The target was an anti-sigma factor antagonist from an unclassified Amycolatopsis.

Target sequence: MDQSPSWTAVGRDALLSYRTAHPEPGVAVVGIRGEMDLATAPLMADELAAVRRTGPERLVVDLGGVAFLSSAGIGALLKLDVECGRDGVDLALIPSEPVRRVLTLAGLTECFTIIEPPSEEADRRRLA

Starting nanobody, numbered sequentially along its chain: EVQLLESGGGLVQPGGSLRLSCAASGRTSSIKAMGWFRQAPGKGREFVATIVWRVGFTYYGDSVKGRFTISRDNSKNTAYLQMNSLRAEDTAVYYCAAQVRKYISVDDEDAFDYWGQGTQVTVSS

A model of the two together, with the target as the first chain:
């Protein structure tokens, strides 16, 4: 029997889903995929708040699967950042390309700790 | 205002192991990531490994995945690079580097603000 990672849908339309992992003590990672828009962002904010309230030392929100981030999605992330700061939780974001662009255009890249992983396409061009 | 001091380089046989250390001093509270790059004679700098300081995430260059391990000791402000299964192709000067900005680009040489002087690793064929 194949045990694939389980994703939990946010709302009824399955336009956004997430999964939570605890790869080591004190570290929580929330992977998110789909679209964080006006309908899904408040629901995702509730789920992120629930993870924060479990009291991790470090919280990583992996947005690598997020294809669209609205202003409501930005708001959810900013709220999370404020609340993590208040609780002493170290927050970091891993953006997708669309998320990186939106945060850059909004002037918010300095508001978050952002981890930009290696680009396979950029590496391929350098090696070619 | 961050200073980096590498140690642990040397001569080793193929298949052997070395452990590099990079001790940070100065304004170490500003460090967001530490990493290693290497430069073989006649080549440009190649990304080896990065550890994101506060969350402990690690990233590796393709040529070293599975053989090298980066780690950290927060209390000593020190990053370590455990290099196993060494090959002649690993011969290079290894440079420790640090990023102090919140936007962490894990393999981009230009994102690293501070650099050590380098330590030689030689793998005899």
């Amino acid at each position: 029997m194949d045990q694939s990672p389980s994703w939990t849908a946010v709302g009824r339309d399955a336009l956004l889903s997430y999964r939570t992992a605890h790869p080591e003590p004190g570290v929580a990672v929330v992977g998110i995929r789909g679209e964080m828009d006006l309908a899904t962002a408040p629901l995702m904010a509730d789920e992120l708040a629930a993870v924060r309230r479990t009291g991790p030392e470090r919280l990583v929100v992996d947005l690598g699967g997020v294809a669209f981030l609205s202003s409501a999605g930005i708001g959810a992330l900013l709220k999370l950042d404020v609340e993590c700061g208040r609780d002493g939780v170290d927050l970091a974001l891993i953006p997708s390309e669309p998320v990186r662009r939106v945060l850059t255009l909004a002037g918010l890249t300095e508001c978050f700790t952002i981890i930009e992983p290696p680009s396979e396409e950029a590496d391929r061009r350098r090696l070619a | 205002e961050v200073q980096l001091l590498e140690s642990g380089g040397g001569l080793v046989q193929p298949g052997g192991s070395l452990r590099l250390s990079c001790a940070a001093s100065g304004r170490t509270s500003s460090i967001k990531a530490m990493g290693w790059f290497r430069q073989a004679p006649g080549k440009g700098r190649e990304f080896v490994a990065t550890i994101v300081w506060r969350v402990g995430f690690t990233y590796y260059g393709d040529s070293v995945k599975g053989r090298f391990t980066i780690s950290r000791d927060n209390s000593k402000n020190t990053a370590y690079l455990q290099m196993n299964s060494l090959r002649a192709e690993d011969t290079a000067v290894y440079y420790c580097a640090a990023q102090v900005r919140k936007y962490i680009s894990v393999d981009d040489e230009d994102a690293f603000d501070y650099w050590g002087q380098g330590t030689q690793v030689t793998v005899s064929s």

All structures and binding effects described here were computed, not measured.

The first design carried Y59F+Y103R. Binder Tyr59, in CDR2, had rested against target Ile115, Pro117 and Pro118, while Tyr103, in CDR3, had touched target Thr109 and Ile114 and hydrogen-bonded to Glu116. Computed binding went down sharply. No reliable pose emerged, so lost hydroxyls or lost aromatic packing were only possible explanations.

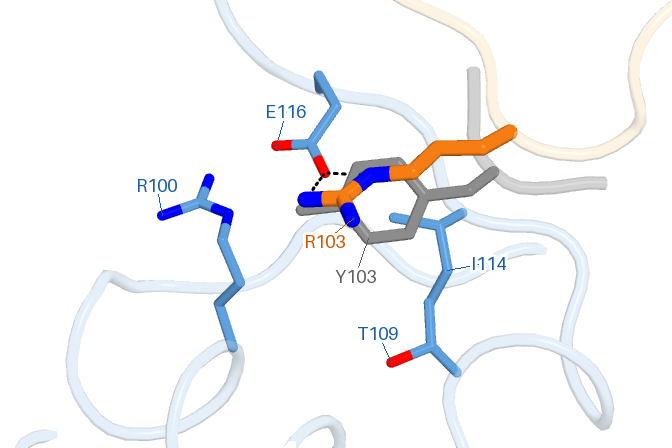
Y103R near target Arg100, Thr109, Ile114 and Glu116, with the old side chain gray, the new one orange and target residues blue. Each close-up shows one of several predicted models, with close polar atoms joined by dashes; the text goes by what most predictions agree on, which may be fewer bonds.

D107S+D108N, again made on the starting nanobody, changed CDR3, where Asp107 had touched target Pro118 and Asp108 had no lasting partner. This design came out ahead in the prediction and became the running best. Ser107 kept the proline contact and Asn108 remained free. Shedding negative charge near an acidic stretch of the target may have helped.

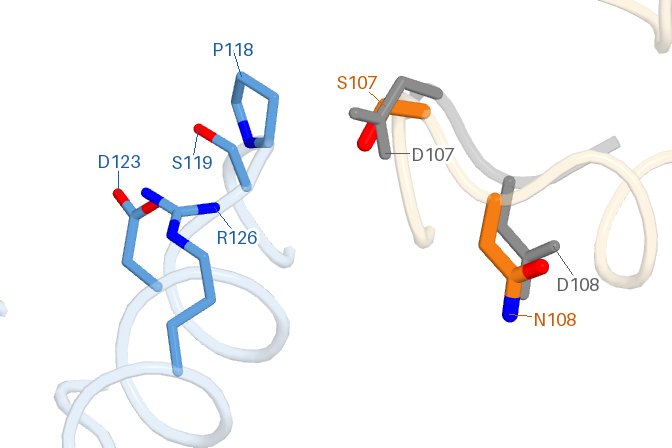
D107S+D108N with target Pro118, Ser119, Asp123 and Arg126.

Next came R54E+K102R. In CDR2, Arg54 had formed a salt bridge with target Asp90 and a backbone hydrogen bond to Arg58. In CDR3, Lys102 had bonded to the backbone of target Cys111 and Ile114 and lain along Phe112 and Thr113. Computed binding was essentially unchanged, and neither replacement was kept. Glu54 bridged to target Arg58 instead, despite the like-charged Asp90 nearby, while Arg102 exchanged the Cys111 bond for bonds to target Glu110 and Thr113. These may have been even trades.

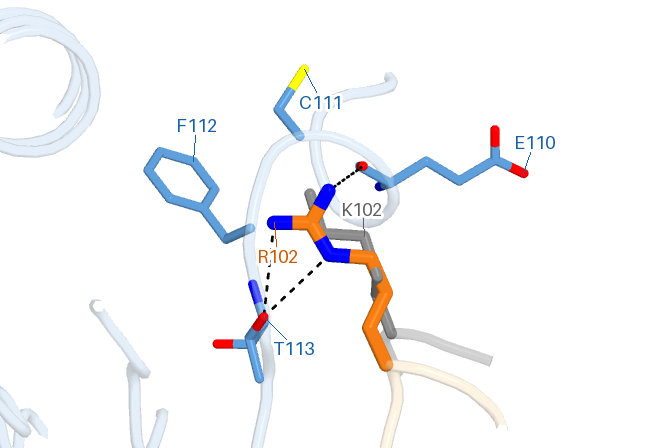
K102R beside target Glu110, Cys111, Phe112 and Thr113.

F57R+S105K replaced binder Phe57, which had leaned on target Val60 and Ile94, and binder Ser105, which had hydrogen-bonded to target Glu116. The design underperformed in silico. Arg57 retained Ile94 but lost Val60 and approached the target's positive Arg125; Lys105 touched Glu116 without the hydrogen bond. Either change could have been responsible.

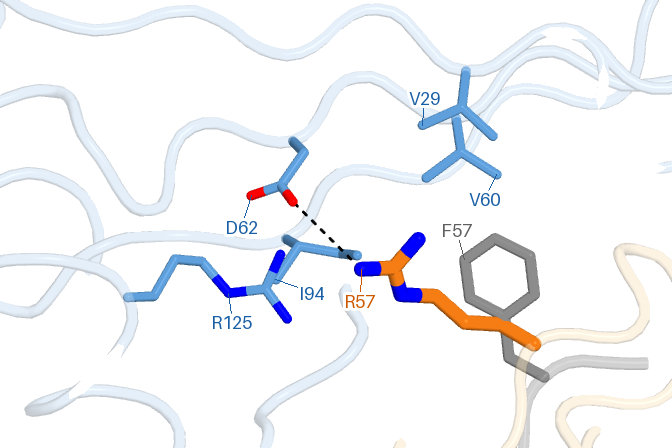
F57R among target Val29, Val60, Asp62, Ile94 and Arg125.

In R54E+V55F, the replacement of binder Arg54, the partner of target Asp90, was paired with one at Val55, which had contacted target Arg58 and Val60. The design was predicted to bind better and became the running best. Glu54 kept the backbone bond to Arg58, and Phe55 additionally reached target Asp90 and Ala92. Binder Phe57 traded target Ile94 for Ile115, and framework Asp62 gained a salt bridge with target Arg126. Broader coverage by the new ring plausibly contributed, although it was not tested alone.

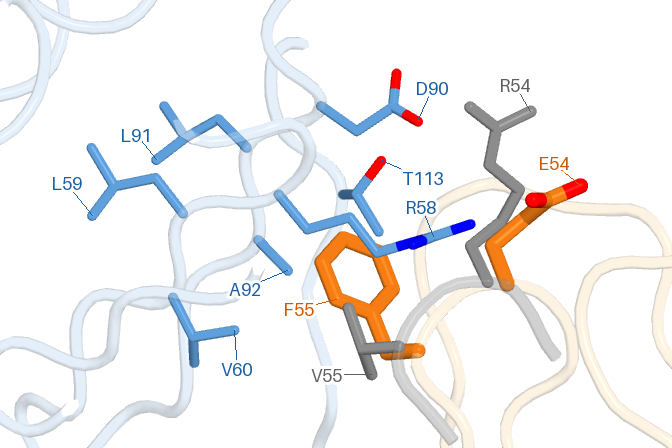
R54E+V55F with target Arg58, Val60, Asp90 and Ala92.

Q99L altered a CDR3 glutamine that had no persistent contact with the target. Computed binding went up, and the replacement joined the running best. Leu99 made no steady contact either, so the interface did not explain the gain; an effect on the loop's shape was one possibility.

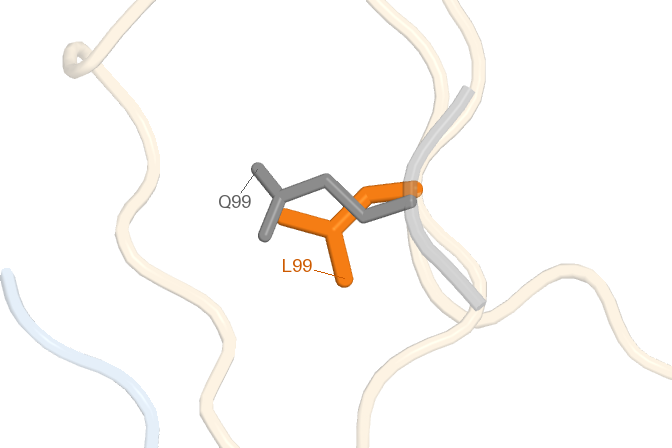
Q99L, with no target residue close enough to draw.

Y59V+V106K changed two binder residues that shared target Pro117 and Pro118. Tyr59 had also touched target Ile115, and Val106 had paired its backbone with target Glu116. The design fell far behind the running best in the prediction. It could not be placed with confidence, perhaps because a shorter side chain and a charged one covered the prolines poorly.

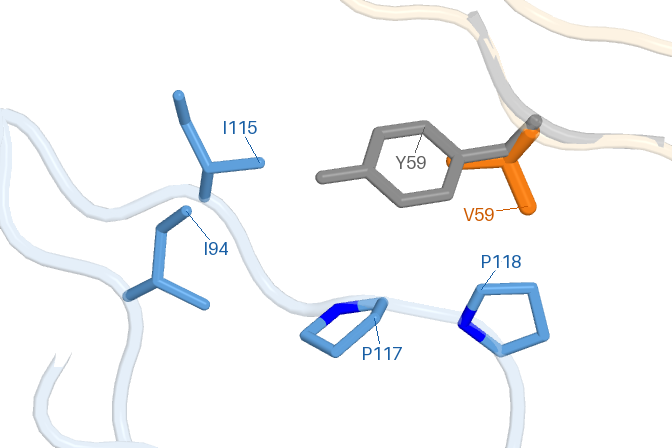
Y59V laid onto the earlier design's pose, with target Ile94, Ile115, Pro117 and Pro118.

E54G+V106L involved binder Glu54, backbone-bonded to target Arg58, and binder Val106, seated against target Glu116, Pro117 and Pro118. It was predicted to bind much worse. No dependable pose was found; glycine may have loosened CDR2, or leucine may have fitted badly beside the prolines.

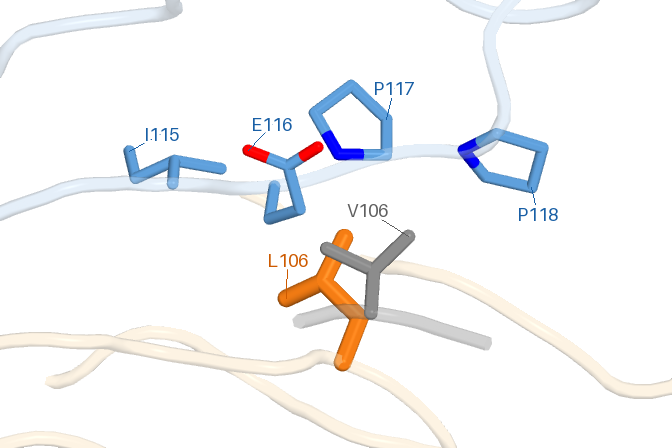
V106L beside target Ile115, Glu116, Pro117 and Pro118.

V52T+I104L addressed two binder side chains touching target Ile115: Val52 in CDR2 and Ile104 in CDR3, whose backbone also paired with target Ile114 and Glu116. Computed binding dropped steeply. The pose was uncertain, but added polarity or altered branching could have disturbed the hydrophobic cluster around Ile115.

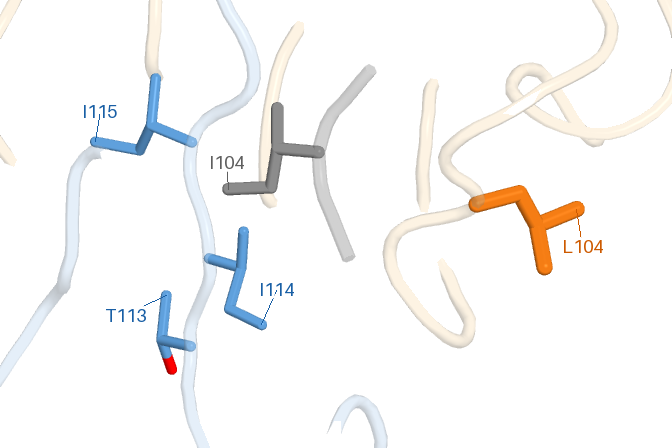
I104L laid onto the earlier design's pose, with target Thr113, Ile114 and Ile115.

V52F+Y59W enlarged binder Val52 and Tyr59, both of which had met target Ile115, the tyrosine also covering the prolines. This design heavily underperformed in silico. It yielded no trustworthy pose, leaving crowding by the larger rings as a conjecture.

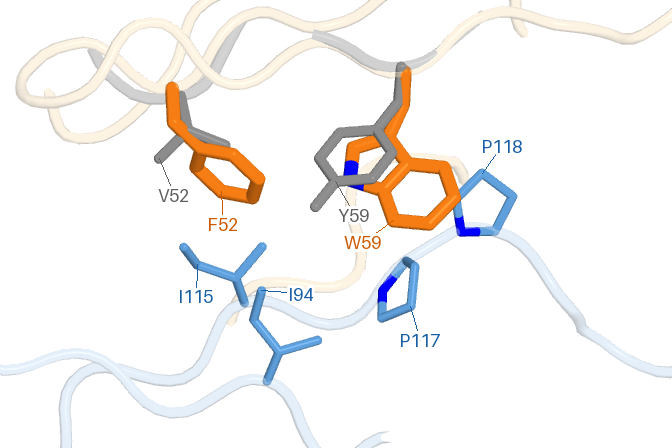
V52F+Y59W laid onto the earlier design's pose, with target Ile94, Ile115, Pro117 and Pro118.

With K102G+Y103W, the changes returned to CDR3, where Lys102 had run along target Cys111 to Ile114 and Tyr103 had engaged target Thr109, Ile114 and Glu116. The prediction put it far behind. The binder shifted: Gly102 lost steady contact, Trp103 moved to target Val60, Ile94 and Ile115, and binder Phe57 left Ile115. One or both original residues probably helped hold the loop in register.

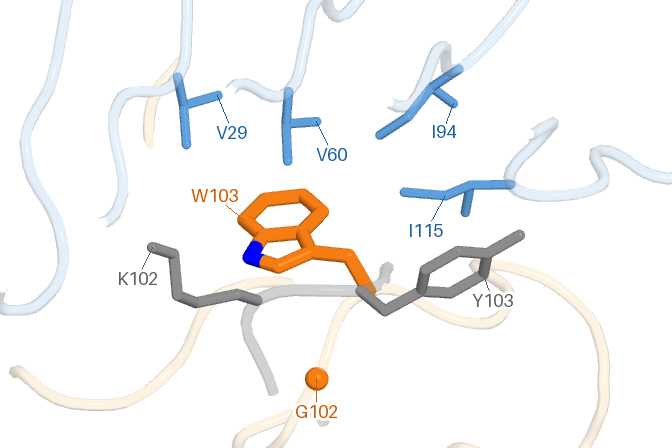
K102G+Y103W, the old binder laid onto the new pose, with target Val29, Val60, Ile94 and Ile115.

F55P+Y103F removed the binder ring spanning target Arg58, Val60, Asp90 and Ala92, along with the hydroxyl of Tyr103, a hydrogen-bonding partner of target Glu116. Computed binding went down markedly. Pro55 reached only target Val27 and Val60, Phe103 lost target Thr109, and neither Phe103 nor binder Ser105 bonded to Glu116. Binder Glu54 also approached the target's like-charged Glu57. The cost may therefore have been spread over both loops.

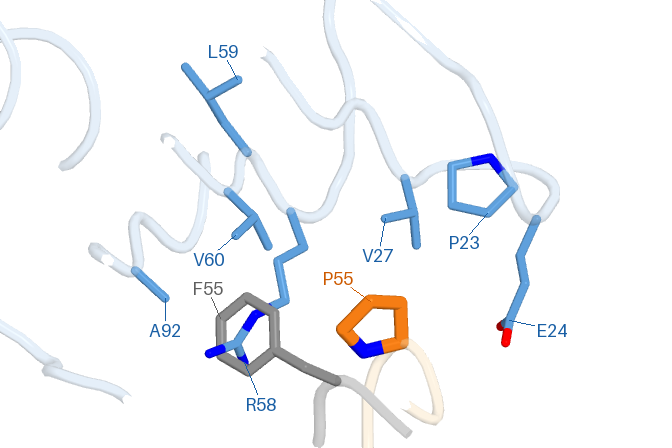
F55P with target Val27, Arg58, Val60 and Ala92.

I104V shortened the binder isoleucine lying against target Ile115. The design was predicted to bind worse. Val104 preserved the backbone bonds to target Ile114 and Glu116 but no longer reached Ile115, suggesting that side-chain fit mattered beyond strand pairing.

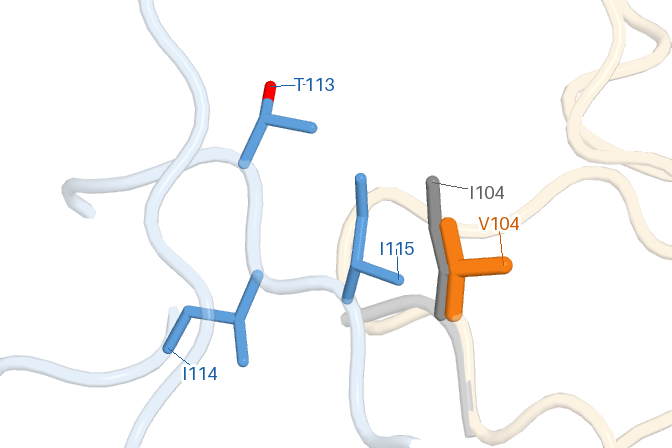
I104V opposite target Thr113, Ile114 and Ile115.

I104L, now alone, kept the size of that same Ile115 partner but moved its branch point. It came out behind the running best in the prediction. Leu104 retained the backbone bonds and the Ile115 contact, yet binder Val106 lost its packing against target Glu116. The site apparently favored isoleucine's combination of length and beta branching. The steeper fall with V52T+I104L implied that Thr52 had added a cost there.

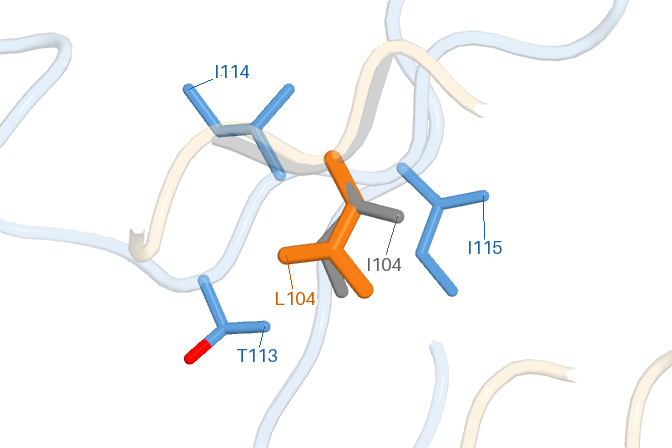
I104L opposite target Thr113, Ile114 and Ile115.

F57W+Y103L replaced binder Phe57, then on target Val60 and Ile115, and binder Tyr103, on target Thr109, Ile114 and Glu116. The design underperformed by a wide margin in silico. No clear pose emerged. Leucine could not supply the tyrosine's hydrogen bond and tryptophan may have been too bulky, but their effects were not separable.

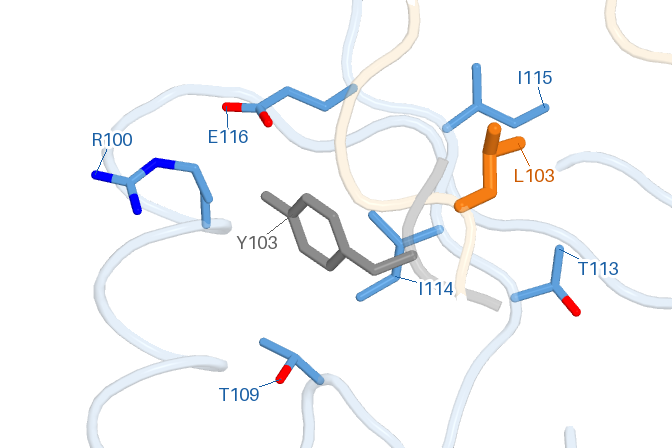
Y103L laid onto the earlier design's pose, with target Thr109, Ile114 and Glu116.

F55H put a smaller, more polar ring where binder Phe55 had covered target Arg58, Val60, Asp90 and Ala92. Computed binding went down. His55 lost Asp90 while keeping the others, and binder Phe57 picked up target Val29 and Ile94. The patch seemed to prefer a broad, nonpolar face.

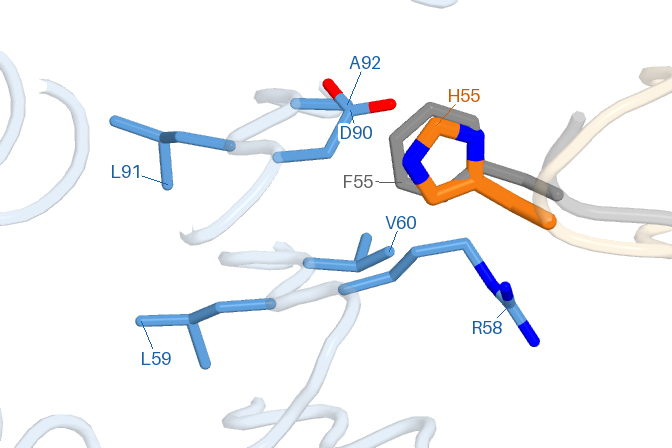
F55H with target Arg58, Val60, Asp90 and Ala92.

E54S removed the charge from binder Glu54, whose link to the target was a backbone hydrogen bond to Arg58. The design drew about level in the prediction and was not carried forward. Ser54 made the same bond, consistent with the glutamate side chain contributing little.

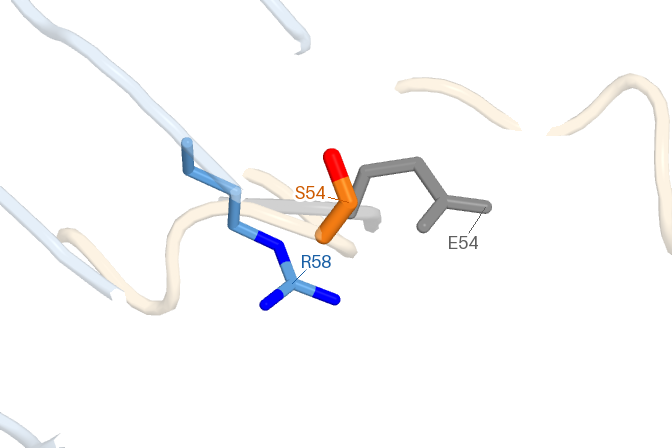
E54S beside target Arg58.

The overall best design carried R54E+V55F+Q99L+D107S+D108N. It had a confidently modelled interface and was predicted to bind far better than the starting nanobody.

Its sequence: EVQLLESGGGLVQPGGSLRLSCAASGRTSSIKAMGWFRQAPGKGREFVATIVWEFGFTYYGDSVKGRFTISRDNSKNTAYLQMNSLRAEDTAVYYCAALVRKYISVSNEDAFDYWGQGTQVTVSS

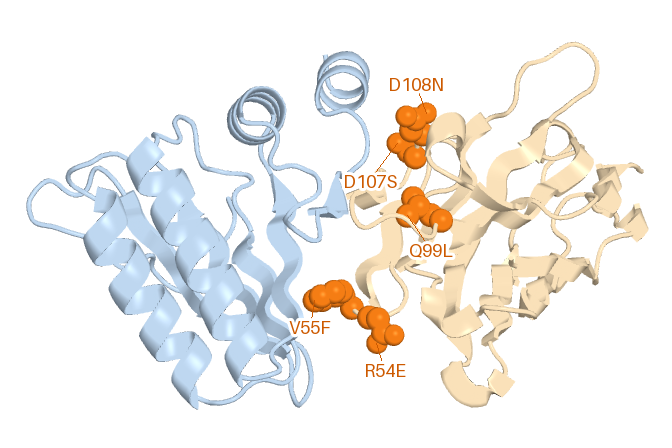
The final complex, target pale blue and binder pale orange, with the side chains changed by R54E+V55F+Q99L+D107S+D108N as orange spheres.

The predictions favored a CDR3 that paired its backbone with target Ile114 and Glu116 through Lys102, Ile104 and Val106, with isoleucine specifically at 104 and the hydroxyl-bearing Tyr103 and Ser105 bonding to Glu116. In CDR2, they favored a nonpolar aromatic ring at 55 over target Val60 and Ala92, with compact Val52 and aromatic Phe57 and Tyr59 around target Ile115. Among these positions, only 55 and 104 were tested singly. Binder position 54 accepted glutamate or serine, while leucine at 99 and a neutral pair at 107 and 108 improved computed binding without new contacts. The predictions argued against reshaping Ile104 or making Phe55 smaller and more polar and, on the evidence of paired replacements, against losing Tyr103 or bringing charge or extra bulk to the hydrophobic contacts around target Ile115 and the prolines.